The target is a bacterial DUF2795 domain-containing protein.

Target sequence: MHGGKTTEKTPAGAEVASVLHPAGAPADTVGIQRLLGAIEYPVDRDALVMKALSGGAARGLVDVLRRLPDRWYTSPADVNRAIGDIE

Starting minibinder sequence: SILEKIVDIYANFARRGYRIAQSLGLMSSEEARERLRRAIKRFREDYDEVEKEIEEAAEEDPEEAEELFEVLKEVEKLAEKRAKLVLEEIKAAQ

Structure prediction before any mutation:
């Protein structure tokens, strides 16, 4: 679980609970495909990384995005292909 | 959220620069420079606005505000880098 939102310090119980994941060590898990679908294209690598971070993506995904070629990406399919190319 | 606004300020600026670069064959270098100048002005306006929002948020959560200021500073560095790259492309197209 990663705290750090302003509203978490002034708890609004139900709203905080709806954002936090239950059970164990919940990382805020935004699926890669949901993240990519919400982005306005074209987008560069830096914006991809920042969008992932702001969306609470897992550290492993952020690390993969940082390894992408430093170029412009035109669509979710373009990003997915690039991810596949670096394994 | 304020974090999403900070990220969007960069993404929108970078995209504007990309579009200028993609259009260099269709405009004079003088027109391209003017468009870049306007994009930079818009970035500075958005930057100032969100900086004030962070300052207001700091009254309730100074630790989160500090993190947001760090992200905003990184965005400014990235935008400066992007602006320089676009300017170099404009020069190369002259």
């Amino acid at each position: 679980m990663h705290g750090g939102k302003t509203t978490e310090k002034t708890p609004a119980g139900a709203e905080v609970a709806s954002v936090l994941h239950p059970a164990g060590a919940p990382a805020d898990t935004v699926g890669i495909q949901r993240l990519l679908g919400a982005i306005e294209y074209p987008v560069d690598r830096d914006a991809l990384v920042m969008k992932a971070l702001s969306g609470g993506a897992a550290r492993g995904l952020v690390d993969v995005l940082r390894r992408l070629p430093d170029r412009w990406y035109t669509s979710p399919a373009d990003v997915n292909r690039a991810i596949g190319d670096i394994e | 959220s304020i974090l999403e606004k900070i990220v969007d300020i960069y993404a929108n600026f970078a995209r504007r620069g990309y579009r200028i670069a993609q259009s260099l064959g269709l405009m004079s270098s003088e027109e391209a420079r003017e468009r870049l100048r306007r994009a930079i002005k818009r970035f500075r306006e958005d930057y100032d606005e969100v900086e004030k929002e962070i300052e207001e948020a700091a009254e309730e959560d100074p630790e989160e505000a500090e993190e947001l200021f760090e992200v905003l500073k990184e965005v400014e560095k990235l935008a400066e880098k992007r602006a320089k790259l676009v300017l170099e492309e404009i020069k190369a197209a002259q």

All structures and binding effects described here are inferred by computation, not observed in experiments.

Step 1. Binder Leu78, on helix 3, rests against target Asp46 and Met50. What does the swap L78V do?

Result: It is predicted to be deleterious, and the starting design remains the parent sequence. Valine touches the same residues, but the binder shifts, perhaps to make up for the shorter reach.

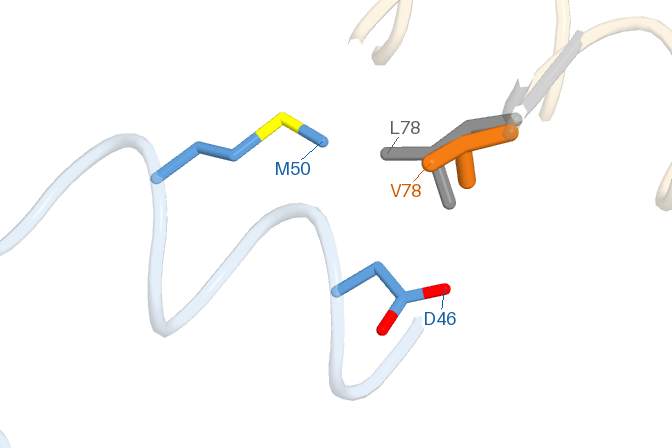
L78V beside target Asp46 and Met50, with the old side chain gray, the new one orange and target residues blue. The close-ups each come from a single predicted structure, whose polar contacts are dashed; the discussion ignores those that don't recur across predictions.

Step 2. On binder helix 1, Val7 contacts target Met50 and Lys51, Asp8 forms a salt bridge with that lysine, and Tyr18 lies against target Pro42 and Trp72. Binder loop residue Asp61 has no stable partner. How do V7I, D8E, Y18L and D61H fare together?

Result: The variant underperforms in silico and is dropped. The contacts persist in a shifted pose, but binder Glu8 comes near target Glu40. Charge repulsion may contribute, as may losing the aromatic ring at position 18.

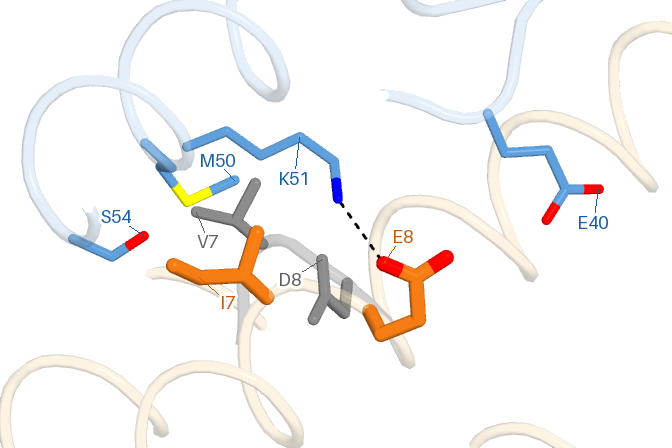
V7I and D8E with target Glu40, Met50, Lys51 and Ser54.

Step 3. Binder Tyr10, on helix 1, hydrogen-bonds to target Asp44 and nestles against Asp44, Asp46, Ala47 and Met50. What follows from Y10R?

Result: Predicted binding is reduced, so tyrosine stays. Arginine forms salt bridges with both aspartates, but the binder moves, separating its Leu78 from target Asp46 and Met50 and its Arg82 from target Trp72. Charge pairing apparently cannot replace the ring's fit.

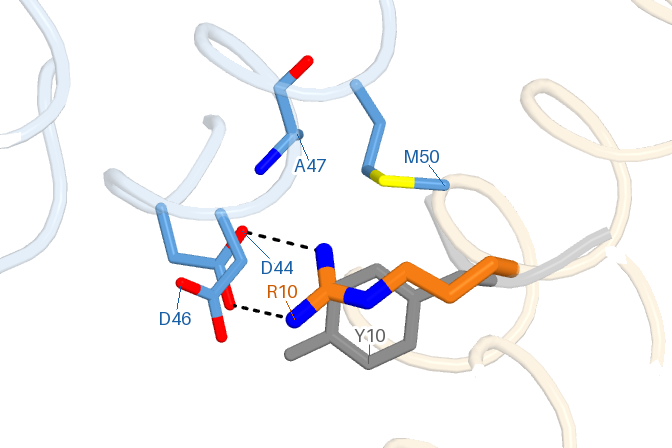
Y10R with target Asp44, Asp46, Ala47 and Met50.

Step 4. Binder Arg35, on helix 2, makes no lasting target contact. What is the effect of R35K?

Result: The swap is predicted to be neutral and is not kept. Lysine preserves the charge and likewise finds no partner.

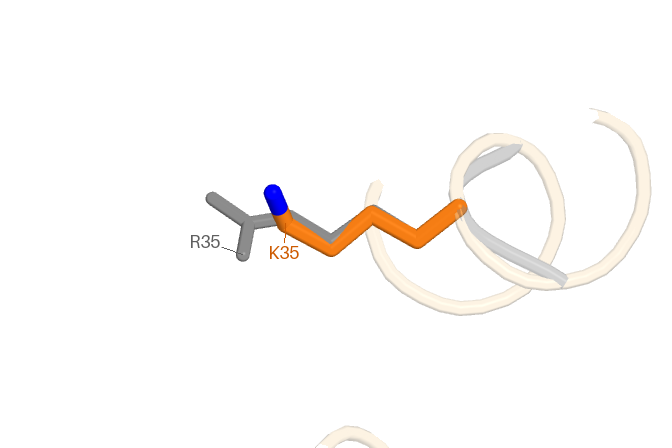
R35K, with no target residue near enough to draw.

Step 5. On binder helix 1, Ala11 grazes target Ala47, while Arg15 lies against target Glu40 and Pro42, hydrogen-bonds to their backbones and pairs with the glutamate's charge. On helix 3, Glu64 has no stable partner, and Arg82 forms a salt bridge with target Asp44 and leans on Trp72. What happens with A11F, R15V, E64H and R82Y?

Result: Predicted binding is sharply reduced, and the parent sequence stands. No reliable bound arrangement emerges. Losing both arginines is a plausible cause, though the bulky phenylalanine could also crowd the interface.

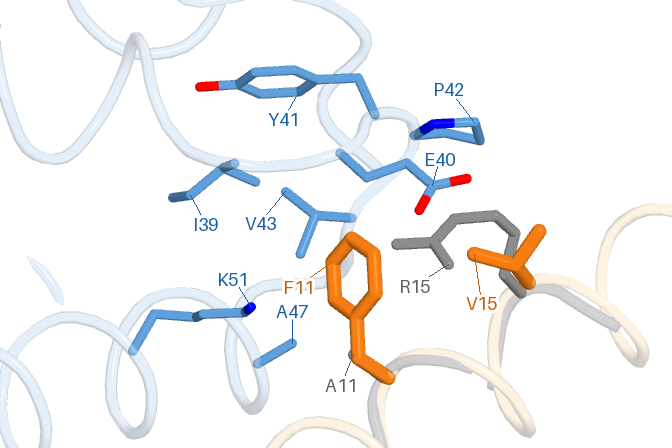
R15V and A11F overlaid on the parent pose, near target Glu40, Pro42 and Ala47.

Step 6. Binder Tyr10 sits against target Asp44, Asp46, Ala47 and Met50. How does Y10E compare?

Result: It underperforms severely in silico and is discarded. The binder cannot be placed with confidence. Glutamate removes the ring and probably repels the two aspartates, which would explain why it fares worse than arginine.

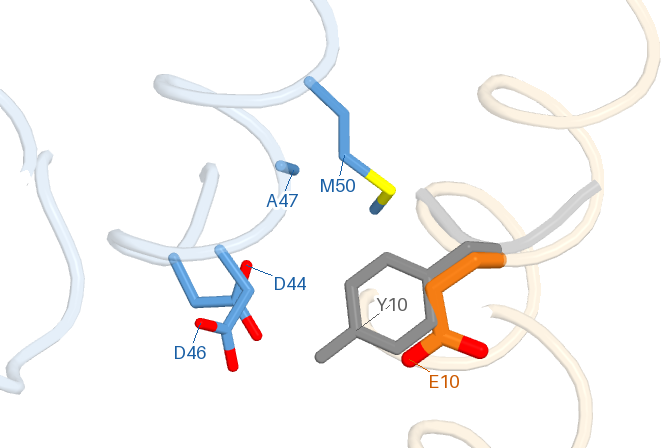
Y10E overlaid on the parent pose, near target Asp44, Asp46 and Met50.

Step 7. Binder Leu78 touches target Asp46 and Met50. What does L78K do?

Result: The swap is predicted to be beneficial and enters the parent sequence. In a shifted pose, lysine lies along target Asp46 and forms a salt bridge with it. Unlike valine, it seems to offer both reach and a complementary charge.

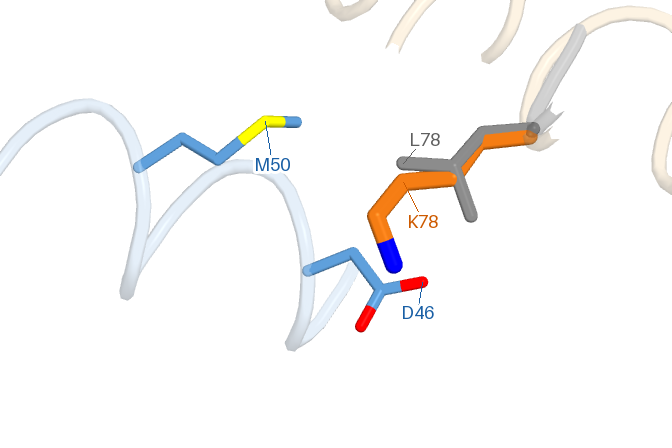
L78K with target Asp46 and Met50.

Step 8. Binder Lys81, on helix 3, has no persistent target contact. How does K81R fare?

Result: Predicted binding is essentially unchanged, and lysine stays. Arginine does not engage the target steadily here either.

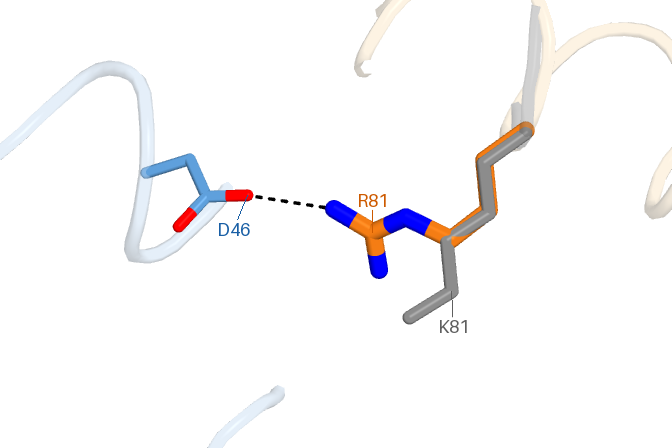
K81R with target Asp46.

Step 9. On binder helix 1, Leu3 contacts target Ser54, Val7 meets target Met50 and Lys51, and Asn12 brushes target Glu40. Binder Arg82 engages target Asp44 and Trp72. What comes of L3N, V7M, N12K and R82V?

Result: The set is predicted to be strongly deleterious and is dropped. No dependable pose is found. Losing the Arg82 salt bridge or disturbing the nonpolar contacts of helix 1 could each contribute.

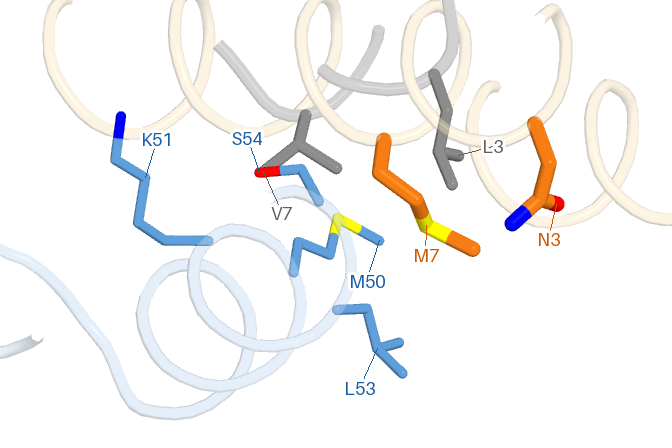
V7M and L3N with target Met50, Lys51, Leu53 and Ser54.

Step 10. Binder Ala14, on helix 1, touches target Trp72, and binder Tyr18 covers target Pro42 and Trp72. On helix 3, Glu63 and Glu67 lack stable partners in the parent sequence. What do A14R, Y18V, E63T and E67Q do?

Result: Predicted binding is greatly reduced, so none is kept. The binder's placement becomes uncertain. Arginine may be too large for position 14, and valine may cover too little at position 18.

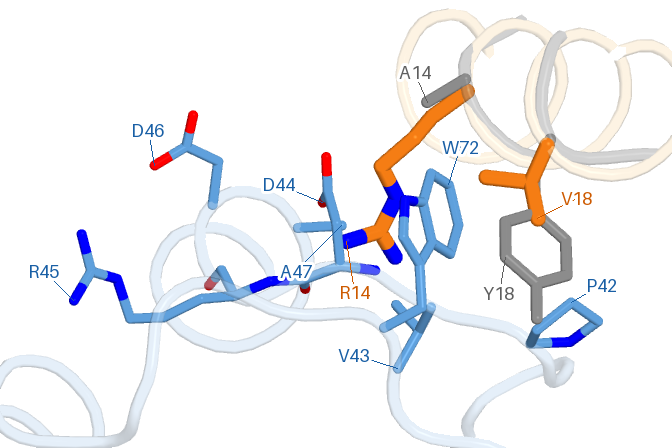
A14R and Y18V overlaid on the parent pose, near target Pro42, Asp44 and Trp72.

Step 11. On binder helix 1, Ala14 touches target Trp72, and Arg19 only skims target Glu40, Tyr41 and Pro42. Binder Glu51, on helix 2, and Lys81 make no lasting contact. How do A14S, R19Y, E51R and K81R fare?

Result: The variant outperforms in silico and becomes the parent sequence. Binder Ser14 hydrogen-bonds to target Asp44 and Trp72, with a backbone hydrogen bond to Trp72 as well. Binder Tyr19 rests on target Pro42, Arg81 forms a salt bridge with target Asp70, and Arg51 remains unengaged. As the pose shifts, binder Tyr18, Val75 and Arg82 gain contacts with target Thr74, Met50 and Asp70, respectively.

Serine plausibly satisfies polar groups while adding little bulk, but no single swap can be credited. K81R alone is neutral in step 8, so its salt bridge seems to depend on the accompanying changes.

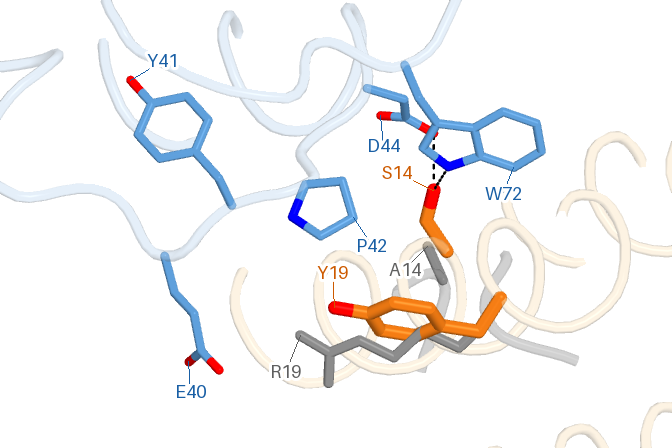
A14S and R19Y with target Pro42, Asp44 and Trp72.

Step 12. Binder Leu85, on helix 3, has no steady partner on the target. What follows from L85Q?

Result: It is predicted to be neutral and is not adopted. Glutamine just grazes target Trp72, probably too lightly to matter.

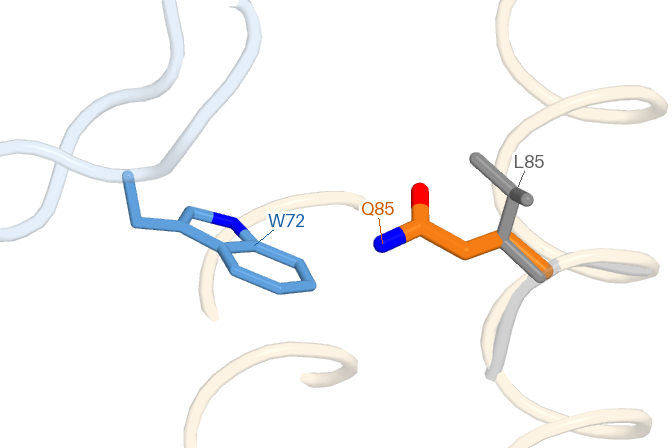
L85Q with target Trp72.

Step 13. Binder Asp8 and Arg81 pair with target Lys51 and Asp70, respectively. Binder Tyr10 hydrogen-bonds to target Asp44 and covers its neighbors, while Tyr19 meets target Pro42. What happens with D8Y, Y10G, Y19F and R81E?

Result: The variant underperforms by a wide margin in silico and is set aside. It has no trustworthy pose. Likely costs include the missing Tyr10 ring, both lost salt bridges and a negative charge near target Asp70.

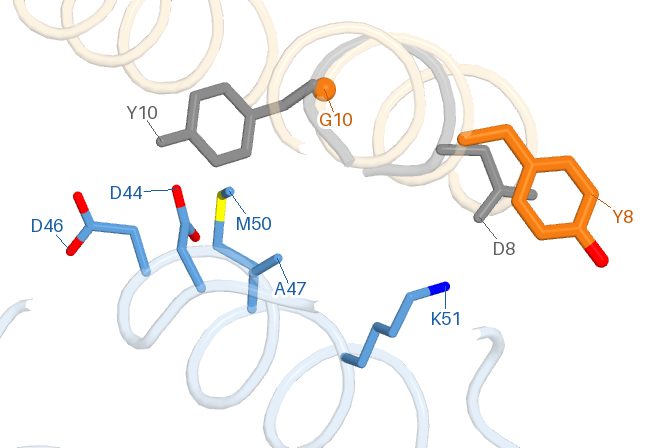
Y10G and D8Y overlaid on the parent pose, near target Asp44, Met50 and Lys51.

Step 14. Binder Val7 contacts target Met50 and Lys51, Tyr10 the patch around target Asp44, and Tyr19 target Pro42. Binder Arg82 engages target Asp44, Asp70 and Trp72. What is the effect of V7A, Y10N, Y19F and R82K?

Result: Predicted binding is steeply reduced, and the parent sequence is retained. No convincing complex forms in the model. Smaller side chains at positions 7 and 10 may leave target Met50 poorly covered, and lysine may not span two aspartates as arginine does.

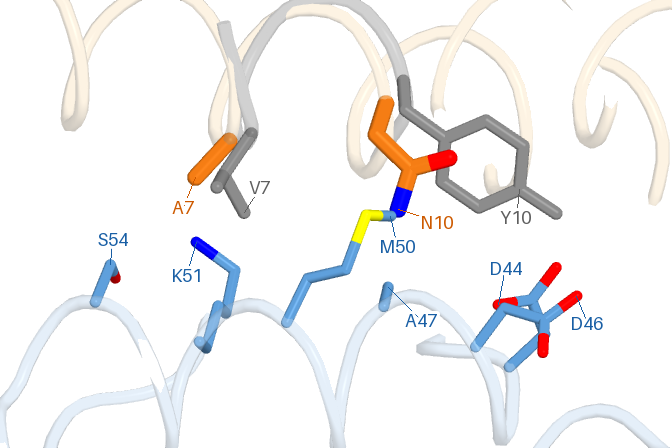
Y10N and V7A overlaid on the parent pose, near target Asp44, Met50 and Lys51.

Step 15. Binder Glu4, on helix 1, makes no sustained target contact. What does E4N do?

Result: Predicted binding is about unchanged, so glutamate stays. Asparagine merely brushes target Ser54, suggesting a peripheral position.

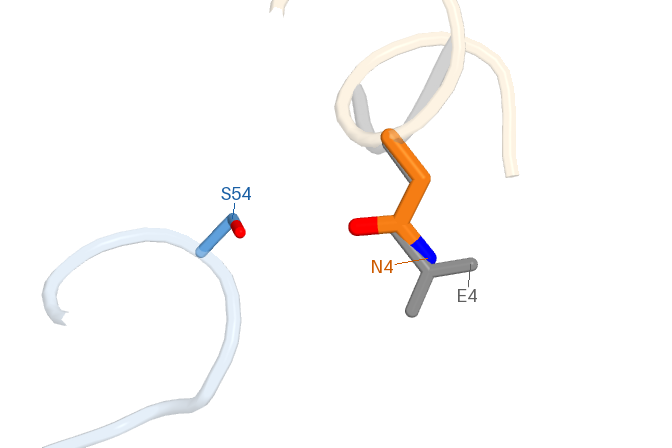
E4N with target Ser54.

Step 16. Binder Leu3 touches target Ser54, Val7 target Met50 and Lys51, and Tyr10 the patch around target Asp44. Binder Tyr18 lies across target Pro42, Trp72 and Thr74. How do L3S, V7E, Y10H and Y18V fare?

Result: Together they are predicted to be highly deleterious and are not kept. The bound position is unresolved, possibly because so much nonpolar surface is stripped from helix 1 at once.

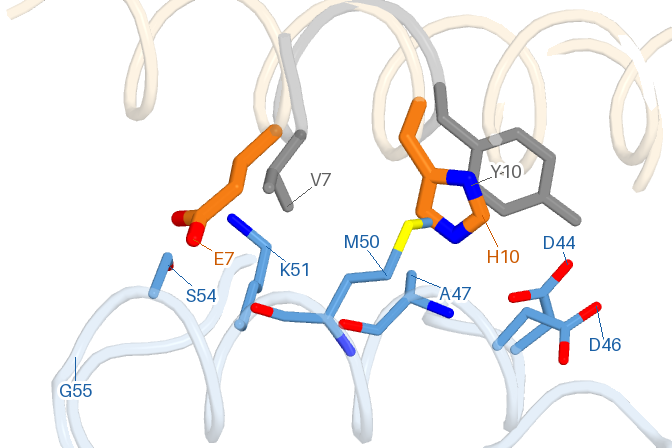
Y10H and V7E overlaid on the parent pose, near target Asp44, Met50 and Lys51.

The best design in silico comes from step 11. It carries A14S, R19Y, E51R, L78K and K81R, outperforms the start, and has a confidently predicted interface.

Final sequence: SILEKIVDIYANFSRRGYYIAQSLGLMSSEEARERLRRAIKRFREDYDEVRKEIEEAAEEDPEEAEELFEVLKEVEKKAERRAKLVLEEIKAAQ

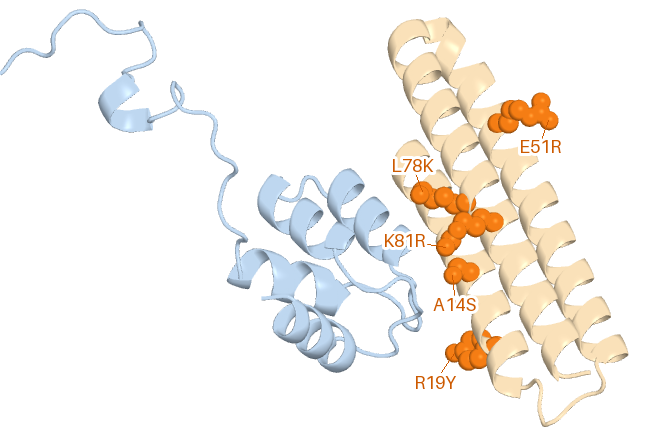
The final complex, with the target pale blue, the binder pale orange and side chains that differ from the start as orange spheres.

The predictions favor a binder that presents helices 1 and 3 to this target. On helix 1, Tyr10 has the clearest support: its ring and hydroxyl appear to suit target Asp44, Asp46, Ala47 and Met50 better than arginine or glutamate does. On helix 3, they favor long, positive side chains, with Lys78 facing target Asp46, Arg81 facing target Asp70, and Arg82 spanning target Asp44 and Asp70. Of these three, only Lys78 has its benefit isolated by a single swap.

Modelled contacts and grouped swaps also suggest keeping the binder's nonpolar Leu3, Val7 and Val75 near target Met50 and Ser54, its Asp8 opposite target Lys51, and its Arg15 beside target Glu40. They point to a small polar residue at position 14 and aromatic rings at positions 18 and 19, around target Pro42 and Trp72. The predictions argue against shortening position 78, placing acidic side chains beside the target's own, and removing several packing residues or salt bridges at once.